Mutating an antibody against ribosome-binding factor A

The target is ribosome-binding factor A from Dokdonella: MADFTRSDRVAVQLRKEIAVLVHQAVRDHALPSVSVSDVEVTKDLDVAKVFVTTLLSEQSTVAVKALNEMAFEFRRELSRTLKMRRVPEIRFYYDDSVDRGERIESLLRENPPKDD

The starting antibody Fv, numbered sequentially along each chain: VH: EVQLVESGGGLVQPGRSLRLSCAASGFTIRKYAMHWVRQAPGKGLEWVSGIAALVDYTGYADSVKGRFIISRDNAKNSLHLQMNSLRVEDTALYYCAKESRRGFDVSSDDYYSYLDVWGQGTTVTVSS VL: QSVLTQPPSVSGAPGQRVTISCTGSSSDIENLEGIHWYQQLPGTAPKLLIYDNNKRPSGVPDRFSGSKSGTSASLAITGLQAEDEADYYCQSTYPDGPNTVFGGGTRLTVL

Predicted complex (target, then binder):
Amino acid sequence: MADFTRSDRVAVQLRKEIAVLVHQAVRDHALPSVSVSDVEVTKDLDVAKVFVTTLLSEQSTVAVKALNEMAFEFRRELSRTLKMRRVPEIRFYYDDSVDRGERIESLLRENPPKDD
Amino acid sequence: EVQLVESGGGLVQPGRSLRLSCAASGFTIRKYAMHWVRQAPGKGLEWVSGIAALVDYTGYADSVKGRFIISRDNAKNSLHLQMNSLRVEDTALYYCAKESRRGFDVSSDDYYSYLDVWGQGTTVTVSS
Amino acid sequence: QSVLTQPPSVSGAPGQRVTISCTGSSSDIENLEGIHWYQQLPGTAPKLLIYDNNKRPSGVPDRFSGSKSGTSASLAITGLQAEDEADYYCQSTYPDGPNTVFGGGTRLTVL
């Protein structure tokens, strides 16, 4: 069921543009290697929550901290390119869903649930 | 006129601490990655530590990891190196150096970054 | 962190050509942003001589040149002059952050 609220459309657009900017910051050595996995925008369009993954999970704390230290630079560039009067505040979070899946798979390999 | 001026070196005993400072002028230090590079007497250049542009993402040589802490004070436009648990082998001339490339420059296609501005260095001597 | 290997010394007579090599593992060399070269005169801070393998900054004489082939980079100095007597370092940066590495250095003696 397509629910194309204004916040959903903004989230789709921001995901594309934020992913490009993050990639450029990694290329410019301002960040460790990270990727954007999802963007959620609040209904009032005040906040965009940006979820990221890292190649190594131990990099997650450093990466999210660095991204949030750059939030002003990202918001400024989004304002210039998106032609929005007001760009949501950008907040970065680690997407740990991949790490949870890998941890569960690792535990299953080491302790297979044969009859457990 | 872009300049870097190091200070805070001196003679200290092993196990003690020193804090080096590097005052930057002619550019905004936050916009560039910054480094400490040392040179022991009669020896080659050894990279010690670096800090990314814009953010507190840091790197350290294995020889100093866990003992040295690099930091940047954007308000004072300065770079710092807190050196703890000093050893005789830390004796060197310590340079502050600036990368040539601005961090997060969406208008540039250049990927390479070299150390384009160096200070004169500050001497650290660790001796019992 | 990888080690870039340079010969400890090279020498040449005035007017001659010398080369200084900088060798790393194939993965380091091919994955790096490029090799940079610095000249360090006695008692001074290093100065950039060549960047991104073969690019020469303004003010550096064209008798200094750089190249890269396979796992090795080279600095060439032609028309050798007495003032070229110095220590020379290659340097590169790892792709994912502020980590960098210098070669061990090469002392050039002008005979």

All structures and binding outcomes here are computed predictions, untested by experiment.

Trial 1. With heavy-chain R30K+R101P in place, predicted binding falls sharply. In the parent, R30 forms a salt bridge with target E73, and R101 with target D28. The variant has no reliable pose. Lysine keeps the charge, while proline removes it and constrains the backbone, but neither mutation is tested alone.

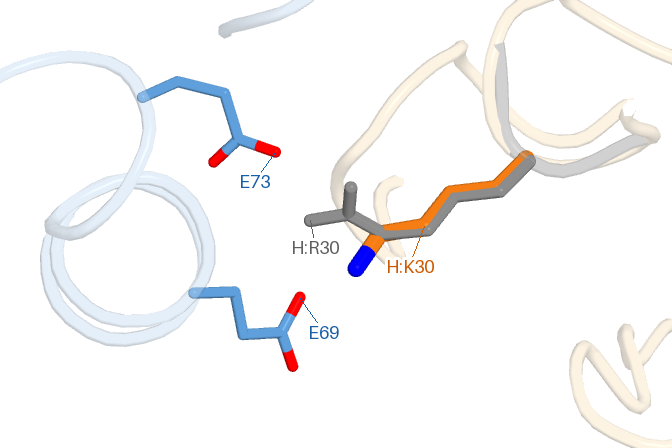
Heavy-chain R30K on the parent's pose near target E69 and E73, with the old side chain gray, the new orange and target residues blue. In every panel, a dashed line is a polar contact in that particular model; some don't hold up in repeat predictions, and the text doesn't count them.

Trial 2. The heavy-chain F104Y+V106T plus light-chain P95L change badly hurts modelled binding. F104 nestles among target L21, A25, M70 and F74, V106 rests against target Q24 and E77, and P95 only grazes target H29. No dependable complex emerges, possibly because the new hydroxyls are costly to bury.

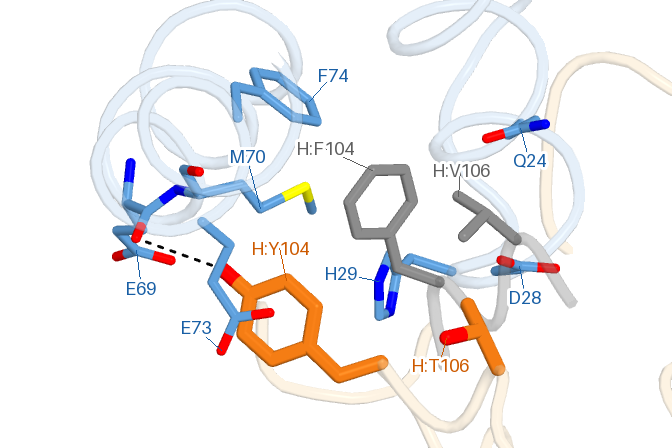
Heavy-chain F104Y+V106T near target Q24, M70, E73 and F74.

Trial 3. In the presence of heavy-chain S108D, predicted binding appears greatly diminished. The serine only brushes target R27, so its contacts do not explain why the variant lacks a convincing pose.

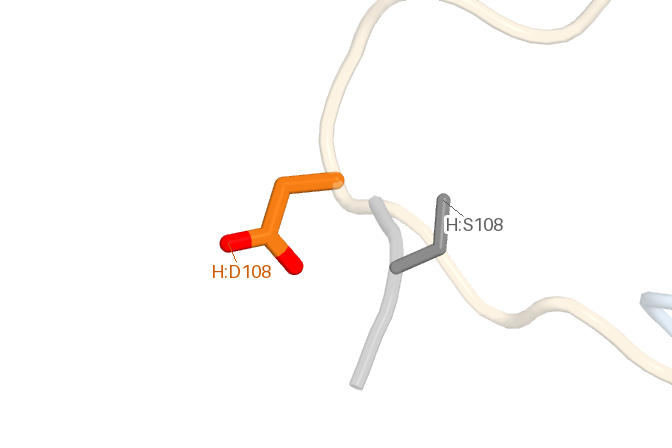
Heavy-chain S108D on the parent's pose, with no target residue close enough to draw.

Trial 4. With heavy-chain F104L+D109S in place, predicted binding rises. Leucine keeps the packing on target A25, E73 and F74 and the backbone hydrogen bond to target D28, while trading target L21, M70 and E77 for Q24. The smaller hydrophobe may fit these helices better. Position 109 makes no lasting contact either way, but losing its charge could also matter. This variant becomes the parent.

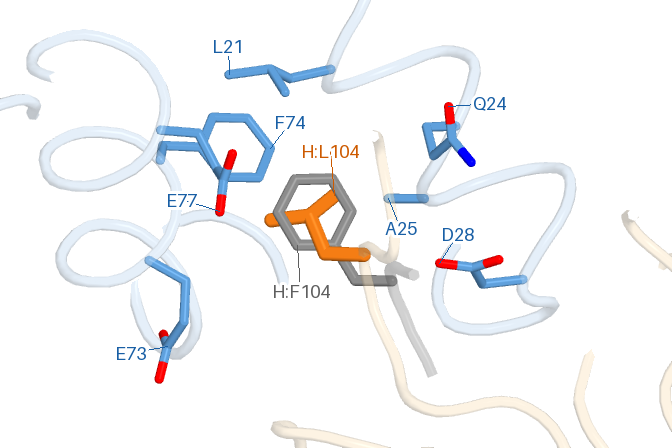
Heavy-chain F104L among target L21, Q24, A25, E73 and F74.

Trial 5. The heavy-chain V55M plus light-chain P98Q change is predicted to hurt binding severely. V55 sits against target A30, A66, E69 and M70, while P98 skims target H29. The variant cannot be placed reliably; perhaps methionine is too long for the valine's space.

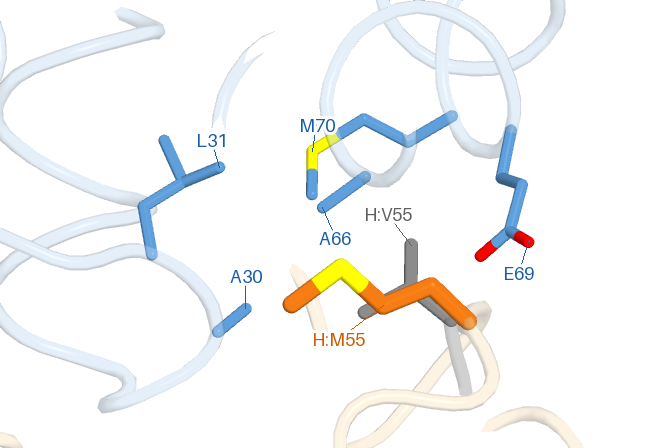
Heavy-chain V55M on the parent's pose, near target A30, A66, E69 and M70.

Trial 6. In the presence of heavy-chain L104M plus light-chain D96E, modelled binding appears much weaker. L104 is lodged against the target helices, whereas D96 lightly touches target L31, P32 and Q59. Both replacements keep the chemistry but add length and flexibility, which may be why no clear pose emerges.

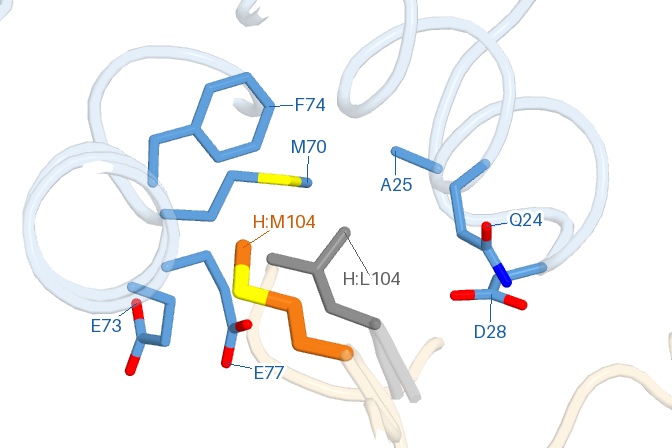
Heavy-chain L104M on the parent's pose, near target Q24, A25, E73 and F74.

Trial 7. With light-chain E33L in place, predicted binding drops steeply. The glutamate hydrogen-bonds to target H29, which a leucine side chain cannot do. The pose becomes uncertain, suggesting that this parent depends on that bond.

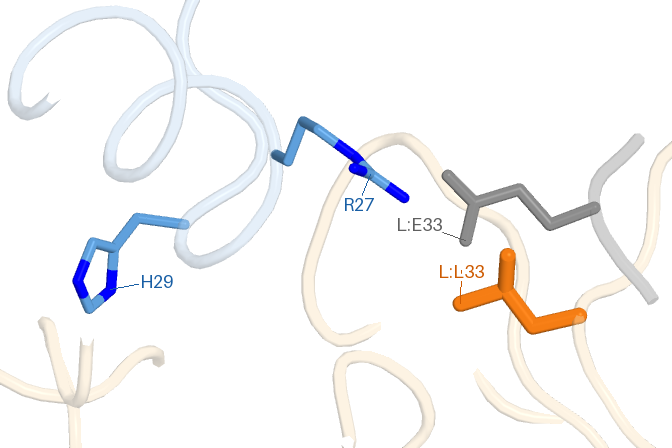
Light-chain E33L beside target R27 and H29.

Trial 8. The heavy-chain A53G change greatly helps predicted binding. Alanine barely reaches target A30, but with glycine the pose shifts and position 53 forms a backbone-to-backbone hydrogen bond with target H29. Heavy-chain K31 and L54 also engage that histidine, and heavy-chain R30 switches its salt bridge from target E73 to E69. Removing the methyl probably lets the backbone approach more closely. The mutation is carried forward.

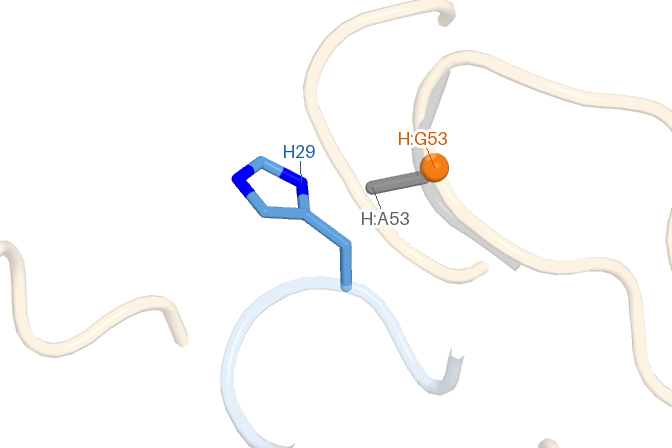
Heavy-chain A53G beside target H29, with the parent laid onto the variant's pose.

Trial 9. In the presence of heavy-chain G53I+G103D plus light-chain D96E, computed binding appears far weaker. The glycine backbones bond to target H29 and D28 respectively, and D96 to the backbone of target S33. No trustworthy pose remains. Side chains at the glycine positions could crowd these close approaches.

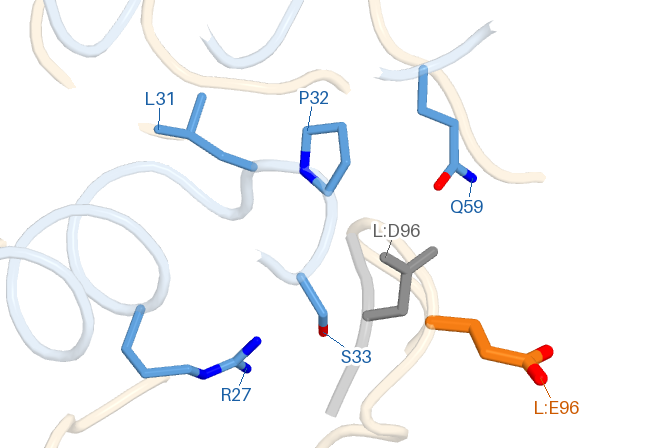
Light-chain D96E on the parent's pose, near target L31, P32, S33 and Q59.

Trial 10. With heavy-chain A52L plus light-chain Y94G+D96E in place, predicted binding plunges. A52 lies against target A30, D96 bonds to target S33, and Y94 has no consistent partner. Leucine may be too bulky here, but the variant's pose is unresolved and the effects cannot be separated.

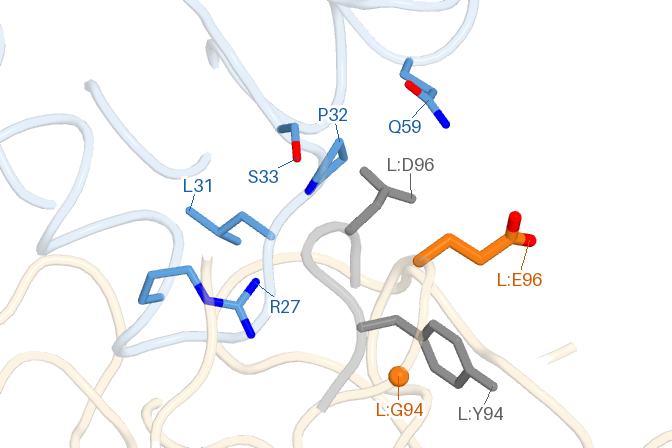
Light-chain Y94G+D96E on the parent's pose, near target R27, L31 and S33.

Trial 11. The heavy-chain D105S+S113T plus light-chain E33L change helps modelled binding. S105 keeps the backbone bond to target Q24 and removes a likely repulsion from target E77. Where S113 bonded to the backbone of target R27, T113 both bonds to and packs against that residue. L33 also packs on this arginine, and heavy-chain E99 gains a salt bridge to it. Unlike in trial 7, E33 has no steady contact to lose, which may explain why leucine is now tolerated. All three mutations join the parent, sharing the credit.

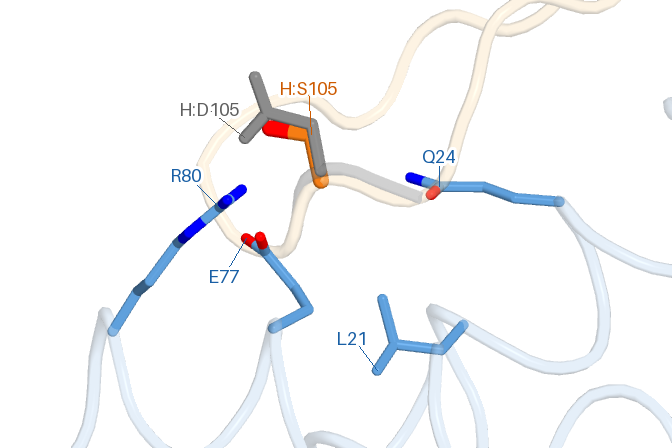
Heavy-chain D105S near target L21, Q24, E77 and R80.

Trial 12. In the presence of heavy-chain V106W plus light-chain D96Q, predicted binding appears severely diminished. V106 fits among target E17, L21, E77 and T81, and D96 now leans on target S33. The variant finds no credible pose, plausibly because tryptophan overfills the valine's site.

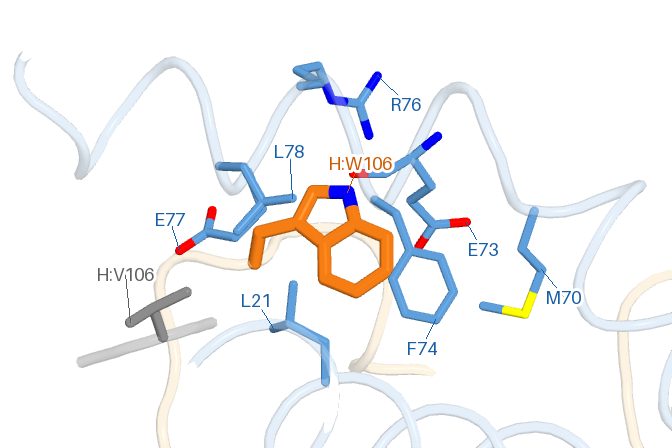
Heavy-chain V106W on the parent's pose, near target L21, F74, E77 and L78.

Trial 13. With light-chain G97Q in place, computed binding falls a long way. Glycine forms a backbone-to-backbone hydrogen bond with target L31, whereas glutamine merely grazes target A30 and L31. Heavy-chain Y57 also loses its bond to target Q59, and heavy-chain E99 its bridge to target R27. A side chain here seems to obstruct backbone pairing.

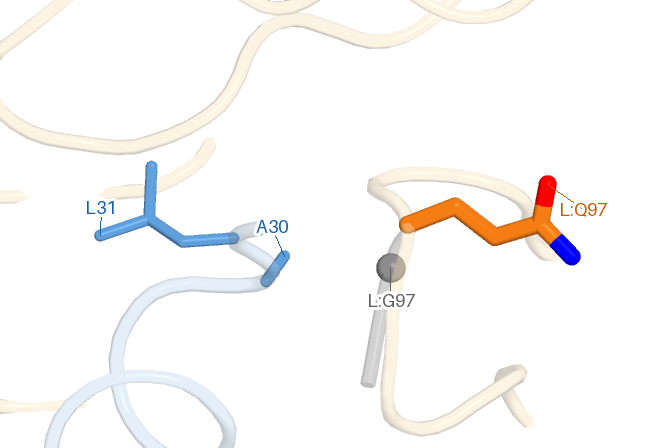
Light-chain G97Q beside target A30 and L31.

Trial 14. The heavy-chain K31R+L104H change strongly hurts predicted binding. R31 keeps its backbone bond to target H29 and adds a salt bridge to target E73. However, leucine's packing on target Q24, A25, M70, E73 and F74 dwindles to glancing contact with M70 and E73. Histidine is probably too polar for this patch.

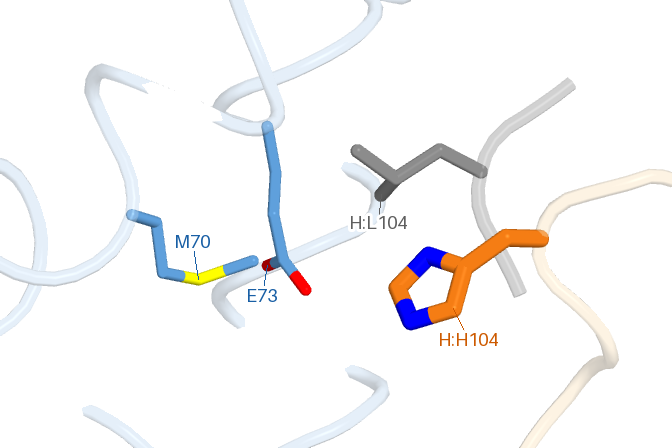
Heavy-chain L104H near target M70 and E73, with the parent laid onto the variant's pose.

Trial 15. In the presence of heavy-chain L104F+S105R, modelled binding appears diminished. Phenylalanine reaches target L21 and E77 but leaves A25 and M70, and R105 gives up the backbone bond to target Q24. Heavy-chain V106 loses its packing on target L21 and its backbone bond to target E77, suggesting that the bulkier pair displaces the loop.

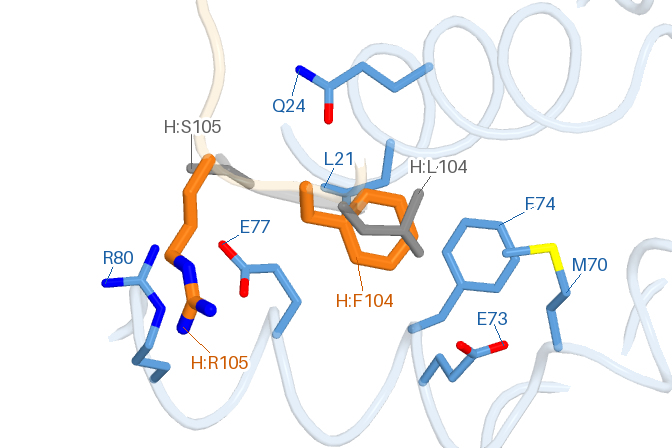
Heavy-chain L104F+S105R near target L21, Q24, F74 and E77.

Trial 16. With heavy-chain G103Q in place, predicted binding falls. Glutamine only brushes target R76, and the backbone bonds to target D28 from heavy-chain positions 102 and 103 disappear. Glycine likely permits the loop shape those bonds require.

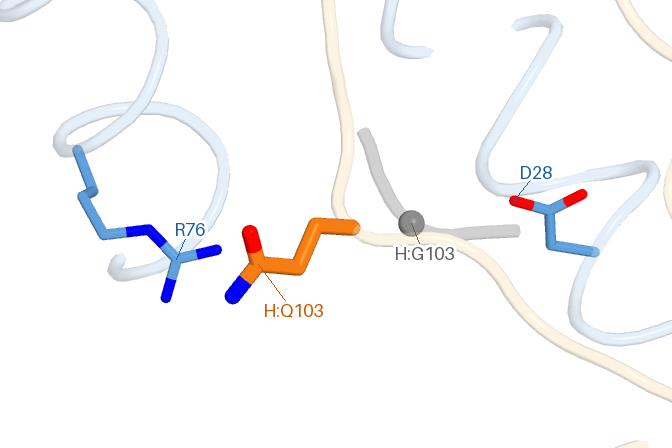
Heavy-chain G103Q with target D28 and R76.

The best design comes from trial 11 and is predicted to bind far better than the start. It carries heavy-chain A53G+F104L+D105S+D109S+S113T and light-chain E33L: VH: EVQLVESGGGLVQPGRSLRLSCAASGFTIRKYAMHWVRQAPGKGLEWVSGIAGLVDYTGYADSVKGRFIISRDNAKNSLHLQMNSLRVEDTALYYCAKESRRGLSVSSSDYYTYLDVWGQGTTVTVSS VL: QSVLTQPPSVSGAPGQRVTISCTGSSSDIENLLGIHWYQQLPGTAPKLLIYDNNKRPSGVPDRFSGSKSGTSASLAITGLQAEDEADYYCQSTYPDGPNTVFGGGTRLTVL

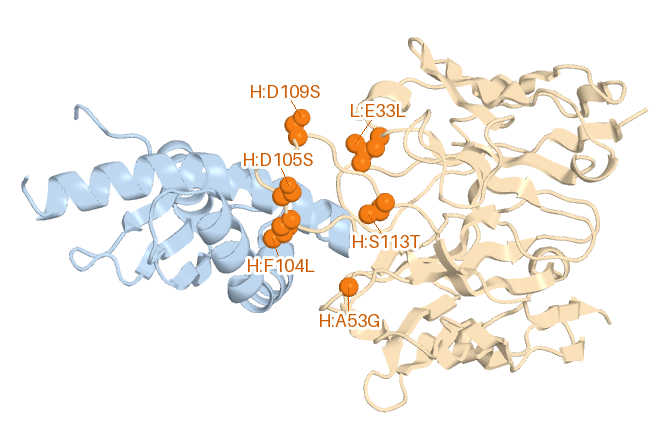
The final complex, with the target pale blue, the antibody pale orange and mutated side chains as orange spheres.

Against this target, the predictions favor close backbone contact. Glycines at heavy-chain 53 and 103 and light-chain 97 bond to target H29, D28 and L31 respectively, and a single-mutation trial supports each. On the helices, they favor compact, branched hydrophobes: heavy-chain L104 against target A25, M70 and F74, heavy-chain V106 by target L21, and heavy-chain V55 by target A66. Those preferences come from combined mutations and are less certain.

The favored design also places a neutral heavy-chain S105 near target E77, pairs heavy-chain R30 and R101 with target E69 and E73, and surrounds target R27 with heavy-chain E99 and T113 and light-chain L33. The predictions argue against side chains at the glycine positions, polar groups at heavy-chain 104, extra bulk at heavy-chain 52, 55 and 106, and, at least in the starting design, aspartate at heavy-chain 108.